User: What is the target? Here are the sequences.

Target: MPSFLRPWLLPILCLVNAAAGAGEIPASSARFAAHALSSLSSGIRYKFGGTDPDSGLDCSAFIALLYKDAGGGDLPRTAREISTVGVRVAAGAMQPGDLVFFRDGQRGIAHVGIYVGGENFVHASRKHGVIYQSRLSEPYWKSRFKGARRLPQSTPIFSHHREAQ

Starting nanobody: QVQLVESGGGLVQAGGSLRLSCAASGYTFKTDSIGWFRQAPGKEREGVAAMSGISGYKLYADSVKGRFTISRDKGKNTVYLQMDSLKPEDTATYYCAAGRFGGYREEYYQWGQGTQVTVSS

Predicted complex (target, then binder):
């Protein structure tokens, strides 16, 4: 009797998340996530209130600089203000490049990061003093999660120099 | 006064390799992005590769993907373009440029004088 083979290959379709250094231009959201992942090797330090990558960045300044670096527009200065930009995203509908927001034990939204898939986000971490990858499932972050936003898509920057048009 | 100086160009057989260097004086690459551009005679200057100064994210033109690699040595204040599997079509003057990350020439405000790469068949 023939048995049906289950397609074991479907879960594997998600394996190619990170640019393998091949330099393909992904959709704007995936490019923003790729910039975030690249920044883990940047050596940028955390600095409360910091806006200069040479001396350190806070969470929202990092997001604003990174978004502009990825071809995006200007963002407001604070995590709370950034949390009103773009389109609200349900937790189950997040995709790489979405922003994730967290409350402090103080008032309201006080921290922001970039979702990069696999329950991971990249942020300027006060605790670790550097650009760091943390997990949304970690109890500290899970209990503080306040929502997600999808930023406006930007025009691909490098596409104007492709020869094969 | 920031100056960019390219080096490492030359004549090479098709299939060969060259490594271009872009050394900066009077500034660091910490926040500026570096782009490599090229211009063949009678053609417009085109983007080849770029590296973000903030994130280190790398961007390549489709025509060079898999063959060219941009890298940086922060300690030497130098950016490199490793060019492998060179083709006659890669023959051009290669320029490095500093500015904001992207593929548009208008985003780059500081340019080197260029280095010639000639790939023979």
């Amino acid at each position: 009797m023939p048995s049906f083979l289950r397609p074991w290959l479907l879960p594997i379709l998600c394996l190619v998340n990170a640019a393998a250094g091949a330099g393909e231009i992904p959709a704007s959201s995936a490019r923003f996530a790729a910039h975030a992942l690249s920044s883990l090797s940047s050596g940028i330090r955390y600095k409360f209130g910091g806006t200069d990558p040479d001396s350190g960045l806070d969470c929202s300044a990092f997001i604003a600089l990174l978004y502009k670096d990825a071809g995006g527009g200007d963002l407001p200065r604070t995590a709370r203000e950034i949390s009103t930009v773009g389109v609200r995203v349900a937790a189950g509908a997040m995709q790489p490049g979405d922003l994730v927001f967290f409350r402090d034990g103080q008032r309201g939204i006080a921290h922001v990061g970039i979702y990069v898939g696999g329950e991971n986000f990249v942020h300027a971490s006060r605790k670790h003093g550097v650009i760091y990858q943390s997990r949304l499932s970690e109890p500290y972050w899970k209990s503080r999660f306040k929502g997600a936003r999808r930023l406006p898509q930007s025009t691909p920057i490098f596409s104007h120099h492709r020869e094969a048009q | 006064q920031v100056q960019l100086v390219e080096s490492g160009g030359g004549l090479v057989q098709a299939g060969g390799s060259l490594r271009l260097s872009c050394a900066a004086s009077g500034y660091t690459f910490k926040t500026d992005s570096i782009g490599w551009f090229r211009q063949a005679p009678g053609k417009e200057r085109e983007g080849v590769a770029a590296m973000s100064g903030i994130s280190g994210y790398k961007l390549y033109a489709d025509s060079v993907k898999g063959r060219f690699t941009i890298s940086r040595d922060k300690g030497k204040n130098t950016v490199y373009l490793q060019m492998d599997s060179l083709k006659p079509e890669d023959t051009a003057t290669y320029y490095c440029a500093a500015g904001r990350f992207g593929g548009y020439r208008e985003e780059y405000y500081q340019w080197g004088q260029g280095t010639q790469v000639t790939v023979s068949s």

Advisor: It is a C40 family peptidase from Herbaspirillum. The site combines helical residues, including H35, S39 and D69, with loops around P53 and F158. Numbering is sequential along each chain, without an antibody scheme. The complexes are modelled, so structures and outcomes alike are predictions rather than measurements.

User: Binder Y57, in CDR2, rests against target A34 and H35. My colleague thinks Y57->F weakens binding. Is that so?

Advisor: No, predicted binding is comparable, and the starting design remains the parent. The pose shifts, and F57 keeps those contacts while adding target R31. The hydroxyl seems dispensable.

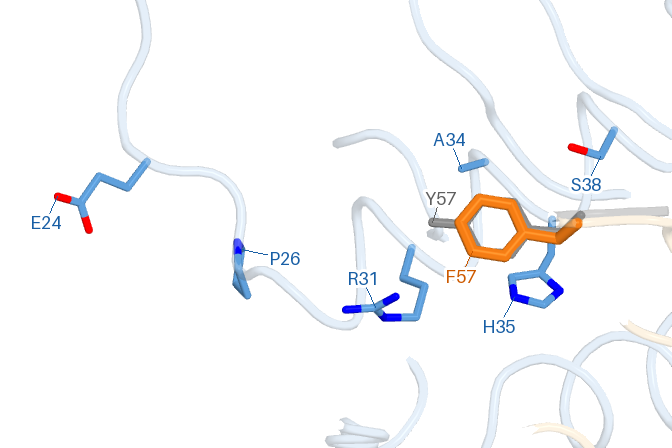
Y57->F near target R31, A34 and H35, with the old side chain gray, the new one orange and target residues blue. Dashes in these pictures mark polar contacts in a single prediction; only those that persist from model to model count as bonds in the text.

User: Binder G102, in CDR3, grazes target I157 and F158. Is G102->I an improvement or a regression?

Advisor: A predicted improvement, making it the parent. In a shifted pose, I102 meets target H35 and its backbone hydrogen-bonds to D69, while binder F101 reaches target L65 and K68. Isoleucine probably supplies packing that glycine cannot.

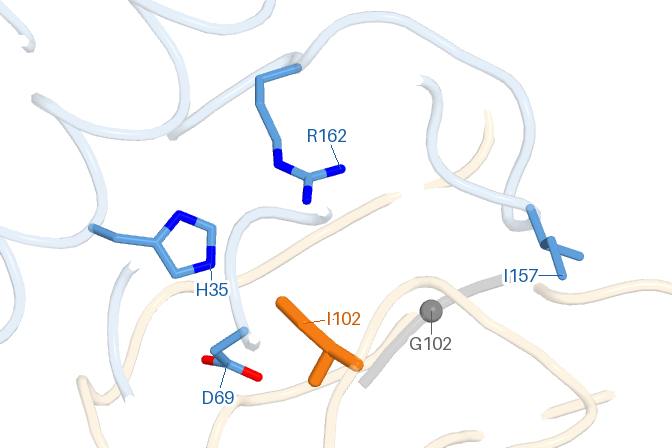
G102->I with target H35, D69 and I157.

User: Binder E106, in CDR3, has no lasting contact. What does E106->Y do?

Advisor: It loosens the modelled interaction. Y106 reaches target I157, but the binder moves and its F101 leaves target L65 and D69. That rearrangement may outweigh the gain.

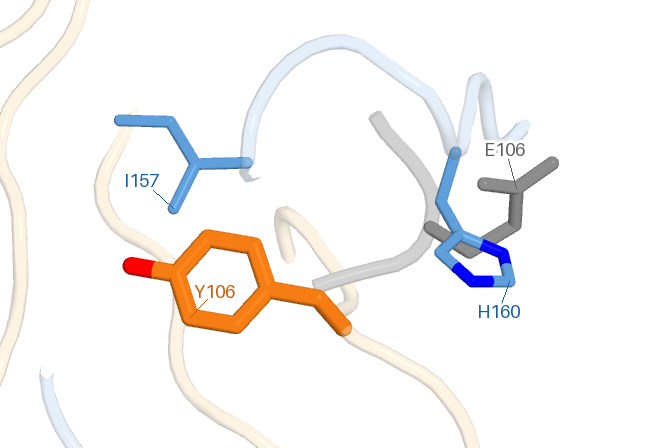
E106->Y near target I157 and H160, with the old binder overlaid on the new pose.

User: Binder T31, in CDR1, touches target P53 and hydrogen-bonds to D54. Binder Y104, in CDR3, hydrogen-bonds to the target backbone at G71 and T155. Is T31->W/Y104->D an improvement?

Advisor: Yes, as predicted, and both carry forward. W31 keeps those partners and adds target I44, while D104 only brushes target I157 and F158. The larger ring plausibly covers more nonpolar surface, though neither replacement can be credited alone.

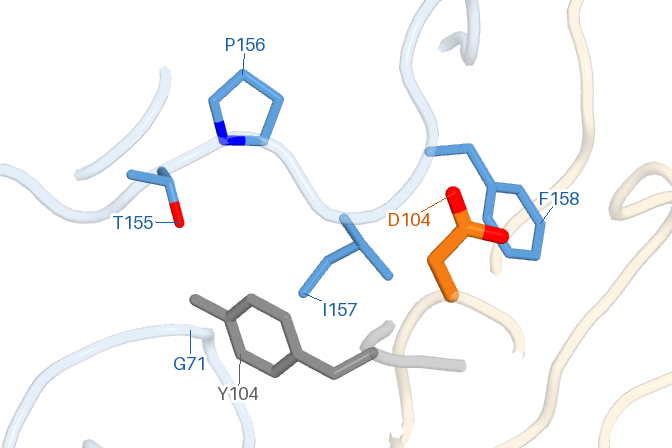
Y104->D with target G71, T155, I157 and F158.

User: Binder I54, in CDR2, skims target S42 and I44, and binder I102 now lies against target I157. How does I54->F/I102->G rate for affinity?

Advisor: Negative, by the prediction. F54 nestles among target I44, P53, L57, F62, L65, L66 and D69, but G102 makes only glancing contact and the pose changes. A well-buried ring evidently does not guarantee a better pair.

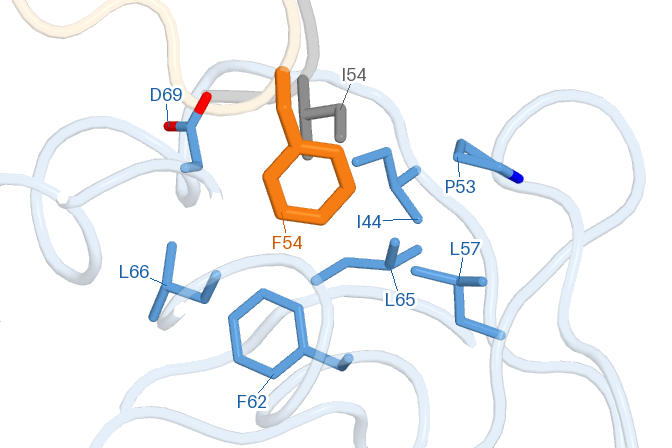
I54->F among target I44, P53, F62, L65 and L66.

User: How would you characterise I102->G alone, at that same contact with target I157?

Advisor: Unfavourable: predicted binding suffers. The binder shifts, its F101 leaves target L65 and K68, and its S55 loses a backbone hydrogen bond to target S39. Isoleucine likely steadies the pose, and its removal could explain the previous mutant too.

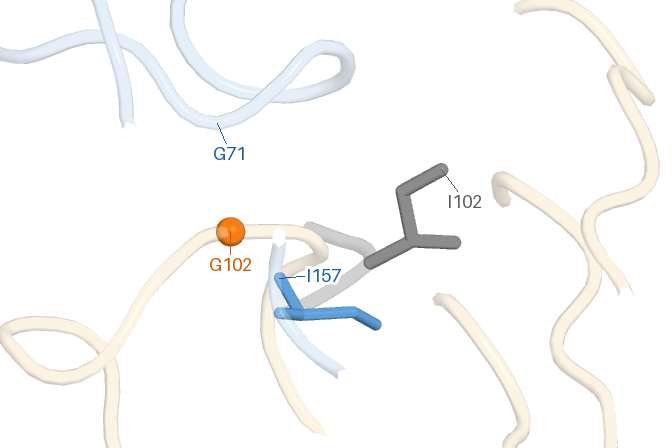
I102->G near target G71 and I157, with the old binder overlaid on the new pose.

User: Binder K30, in CDR1, forms a salt bridge with target D54. Binder L59, in CDR2, touches target I157 and F158. Does K30->Y/L59->W bind more poorly, as my colleague suspects?

Advisor: No, it is predicted to bind more strongly and becomes the parent. Y30 has no stable partner, while W59 lies against target F158 and H161. As the pose adjusts, binder S33 and the G53 backbone hydrogen-bond to target D69, and binder S52 to target H35. Aromatic packing and this network may both help, but the replacements are not separated.

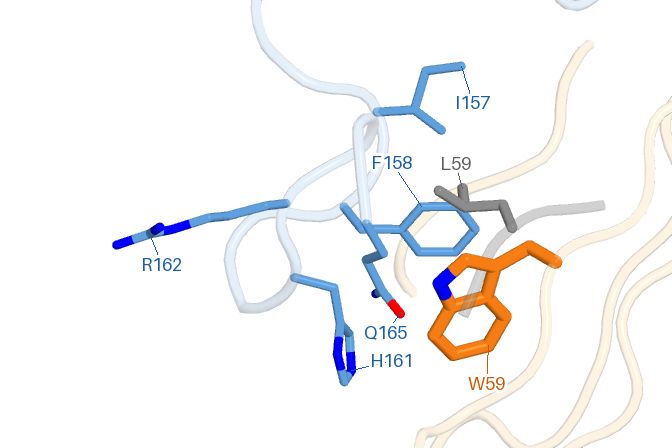
L59->W with target I157, F158 and H161.

User: Binder W31 covers target I44, P53 and D54. Binder S55, in CDR2, sits against target H35 and hydrogen-bonds to S39 and D69. Is W31->Y/S55->T an improvement or a regression?

Advisor: A large predicted regression. Y31 retains only target D54. T55 hydrogen-bonds to target H35 and D69, but the bonds just gained by binder S33, S52 and G53 disappear. Reduced ring coverage or crowding by threonine's methyl could be responsible.

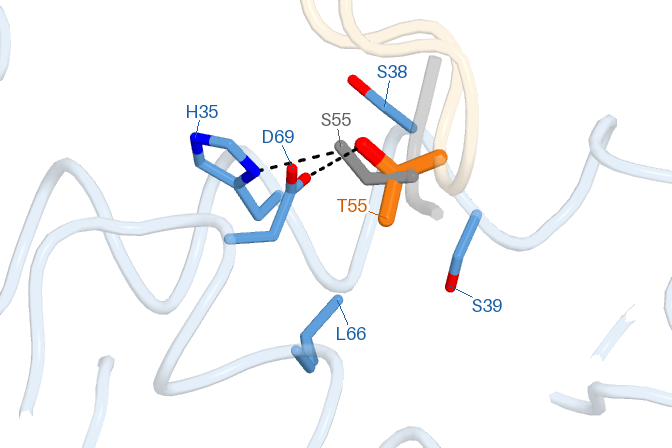
S55->T with target H35, S39, L66 and D69.

User: What does S55->R do at that same spot between target H35, S39 and D69?

Advisor: It greatly loosens the predicted interaction, and no reliable pose emerges. Arginine is probably too long for serine's niche, despite the acidic target D69 nearby.

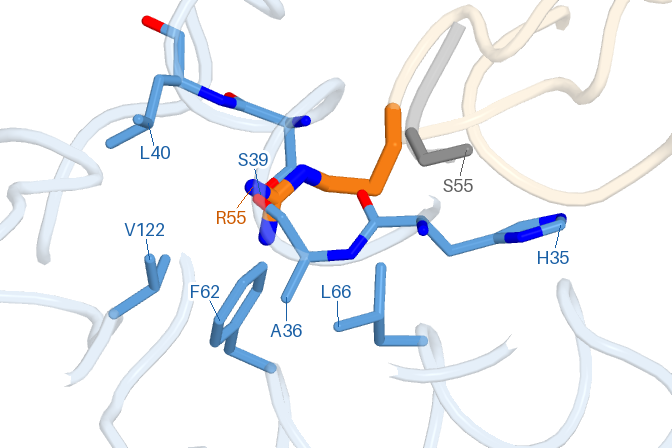
S55->R overlaid on the parent's pose, near target H35, S39, F62 and L66.

User: Is S55->Q, uncharged beside those same target residues, an improvement?

Advisor: No, it is a large predicted step backward, again without a dependable pose. With threonine, arginine and glutamine all appearing in much poorer mutants, size looks like the constraint.

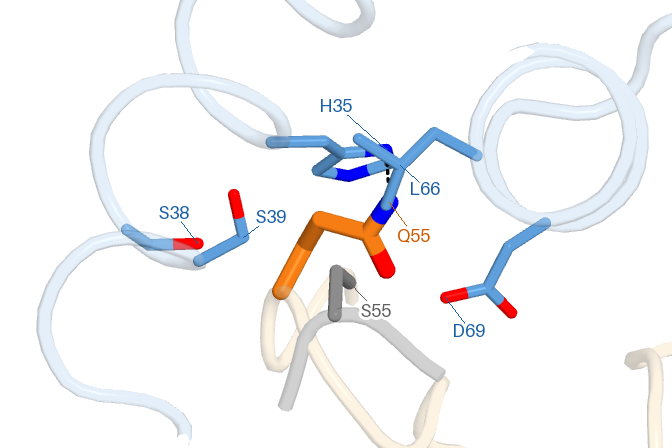
S55->Q with target H35, S39, L66 and D69.

User: In CDR3, binder R100 leans on target K68, and binder I102 on target I157. How does R100->G/I102->T rate?

Advisor: Strongly negative for predicted affinity, with the binder's placement uncertain. Glycine may make the loop floppier and threonine offers less nonpolar surface, but their shares are unknown.

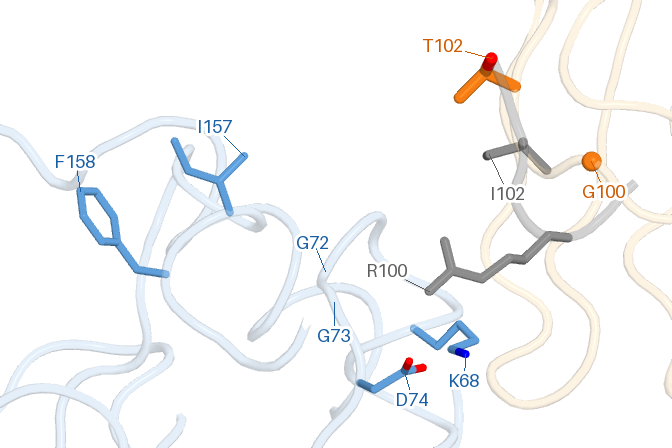
R100->G/I102->T near target K68, I157 and F158.

User: Binder I102 touches target I157, while binder D104 now contacts target F158 and hydrogen-bonds to S159. How would you characterise I102->F/D104->L?

Advisor: Very unfavourable in the model. F102 reaches target H35, D69 and I157, but L104 finds no steady partner. The pose moves, breaking the parent's hydrogen bonds from binder S33, S52 and G53. Leucine cannot replace aspartate's polar contacts, and the ring may displace the loop.

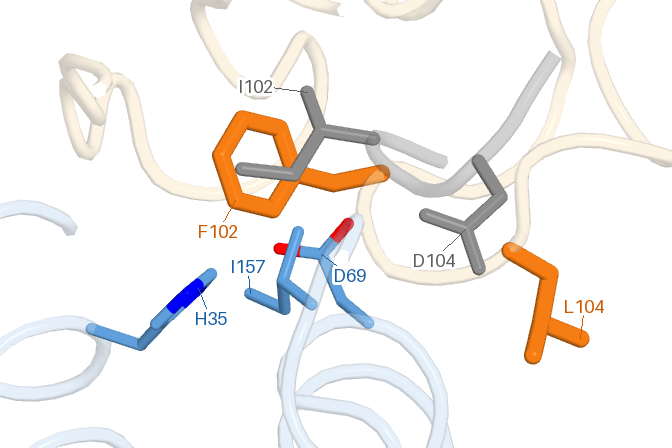
I102->F/D104->L near target H35, D69 and I157, with the old binder overlaid on the new pose.

User: Binder I54 now touches target P53 and L65, and its backbone bonds to D69. Binder F101 rests on target G71. My colleague expects I54->T/F101->A to bind more poorly. Do you agree?

Advisor: Yes, predicted binding is far poorer, and no trustworthy arrangement appears. Both replacements strip away hydrophobic surface, so either could matter.

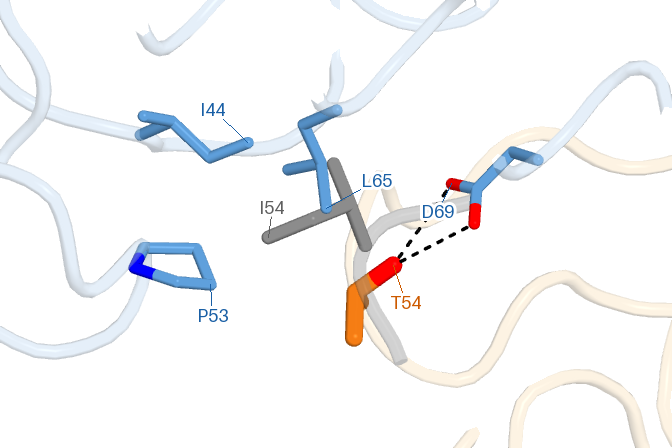
I54->T with target I44, P53, L65 and D69.

User: Is F101->I, at that contact with target G71, an improvement or a regression?

Advisor: Neither; it is predicted to be on par, so the parent stays. I101 touches target G71 and D69, although binder S33 loses its bond to target D69. An aromatic ring appears unnecessary here.

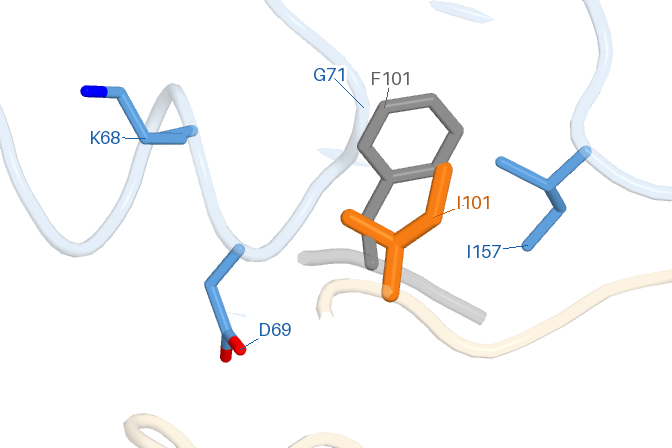
F101->I with target K68, D69 and G71.

User: Binder S52 hydrogen-bonds to target H35, and binder R100 touches target K68. What does S52->T/R100->K do?

Advisor: It sharply loosens the modelled interaction. T52 presses on target H35 and D69 without that hydrogen bond, and K100 scarcely reaches D69. Binder S33 and G53 also lose their bonds to target D69. The added methyl may crowd the network, though lysine could contribute.

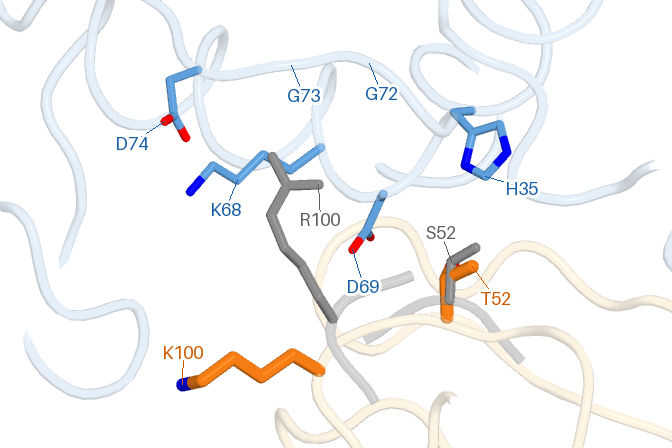
S52->T/R100->K with target H35, K68 and D69.

User: Binder Y57 lies on target A34 and H35, and binder R100 on target K68. Is Y57->D/R100->K an improvement?

Advisor: No, predicted binding falls steeply and the pose is unresolved. Aspartate removes the ring that phenylalanine preserved, a plausible cost, but R100->K again confounds the reading.

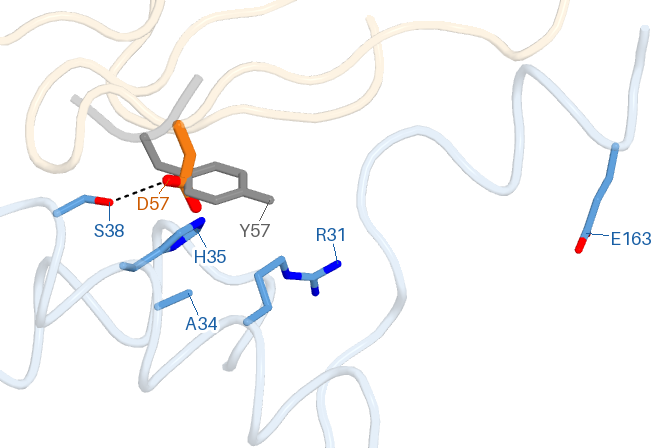
Y57->D with target R31, A34 and H35.

User: Binder W31 spans target I44, P53 and D54, and the backbone of binder G53 bonds to target D69. How does W31->Y/G53->D rate?

Advisor: Strongly negative in the prediction, with no convincing pose. Aspartate would add bulk and negative charge near target D69, and tyrosine may cover less surface. Neither effect is isolated.

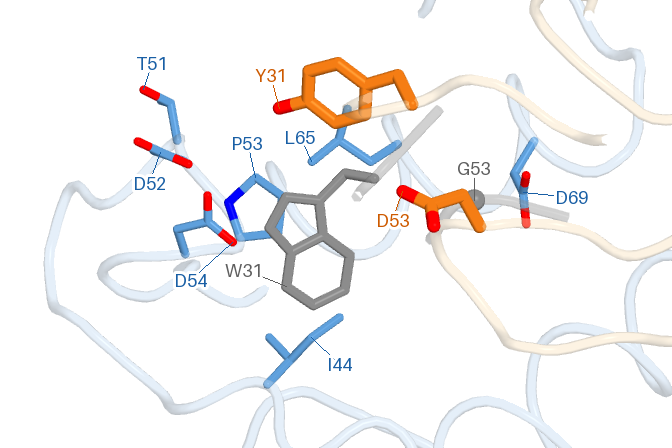
W31->Y/G53->D near target I44, P53, D54 and D69.

User: Which design is best overall?

Advisor: The parent carrying K30->Y/T31->W/L59->W/G102->I/Y104->D. It is predicted to bind far better than the start, with a confidently modelled interface.

Its sequence is: QVQLVESGGGLVQAGGSLRLSCAASGYTFYWDSIGWFRQAPGKEREGVAAMSGISGYKWYADSVKGRFTISRDKGKNTVYLQMDSLKPEDTATYYCAAGRFIGDREEYYQWGQGTQVTVSS

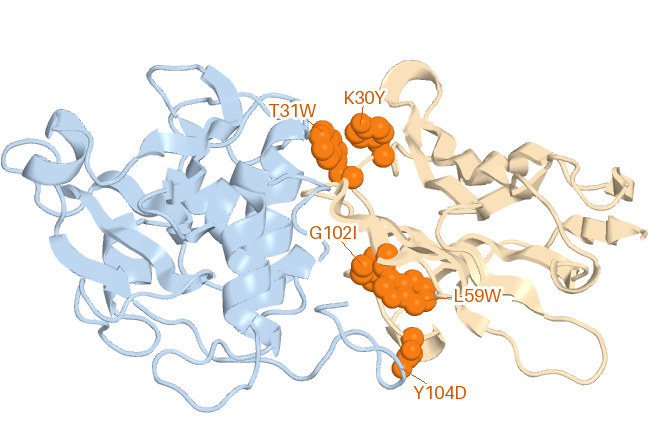
The final complex, with target pale blue, binder pale orange and side chains that differ from the start as orange spheres.

User: What does this target want from a binder?

Advisor: The predictions favor small binder residues, S33, S52, G53 and S55, hydrogen-bonding around target H35, S39 and D69. Hydrophobic side chains surround that core: binder W31 over target I44 and P53, binder I54 against target P53 and L65, a ring at binder 57 on target A34 and H35, binder W59 on target F158 and H161, and binder I102 on target I157. Binder 101 accepts phenylalanine or isoleucine. At the edges, binder D104 bonds to target S159, and framework K74 pairs with target D54.

The clearest things to avoid are long side chains at binder 55, glycine at 102 and tyrosine at 106. Paired replacements also argue, less directly, against enlarging binder 52 or 53, shrinking its hydrophobic side chains, or giving up its R100 or D104.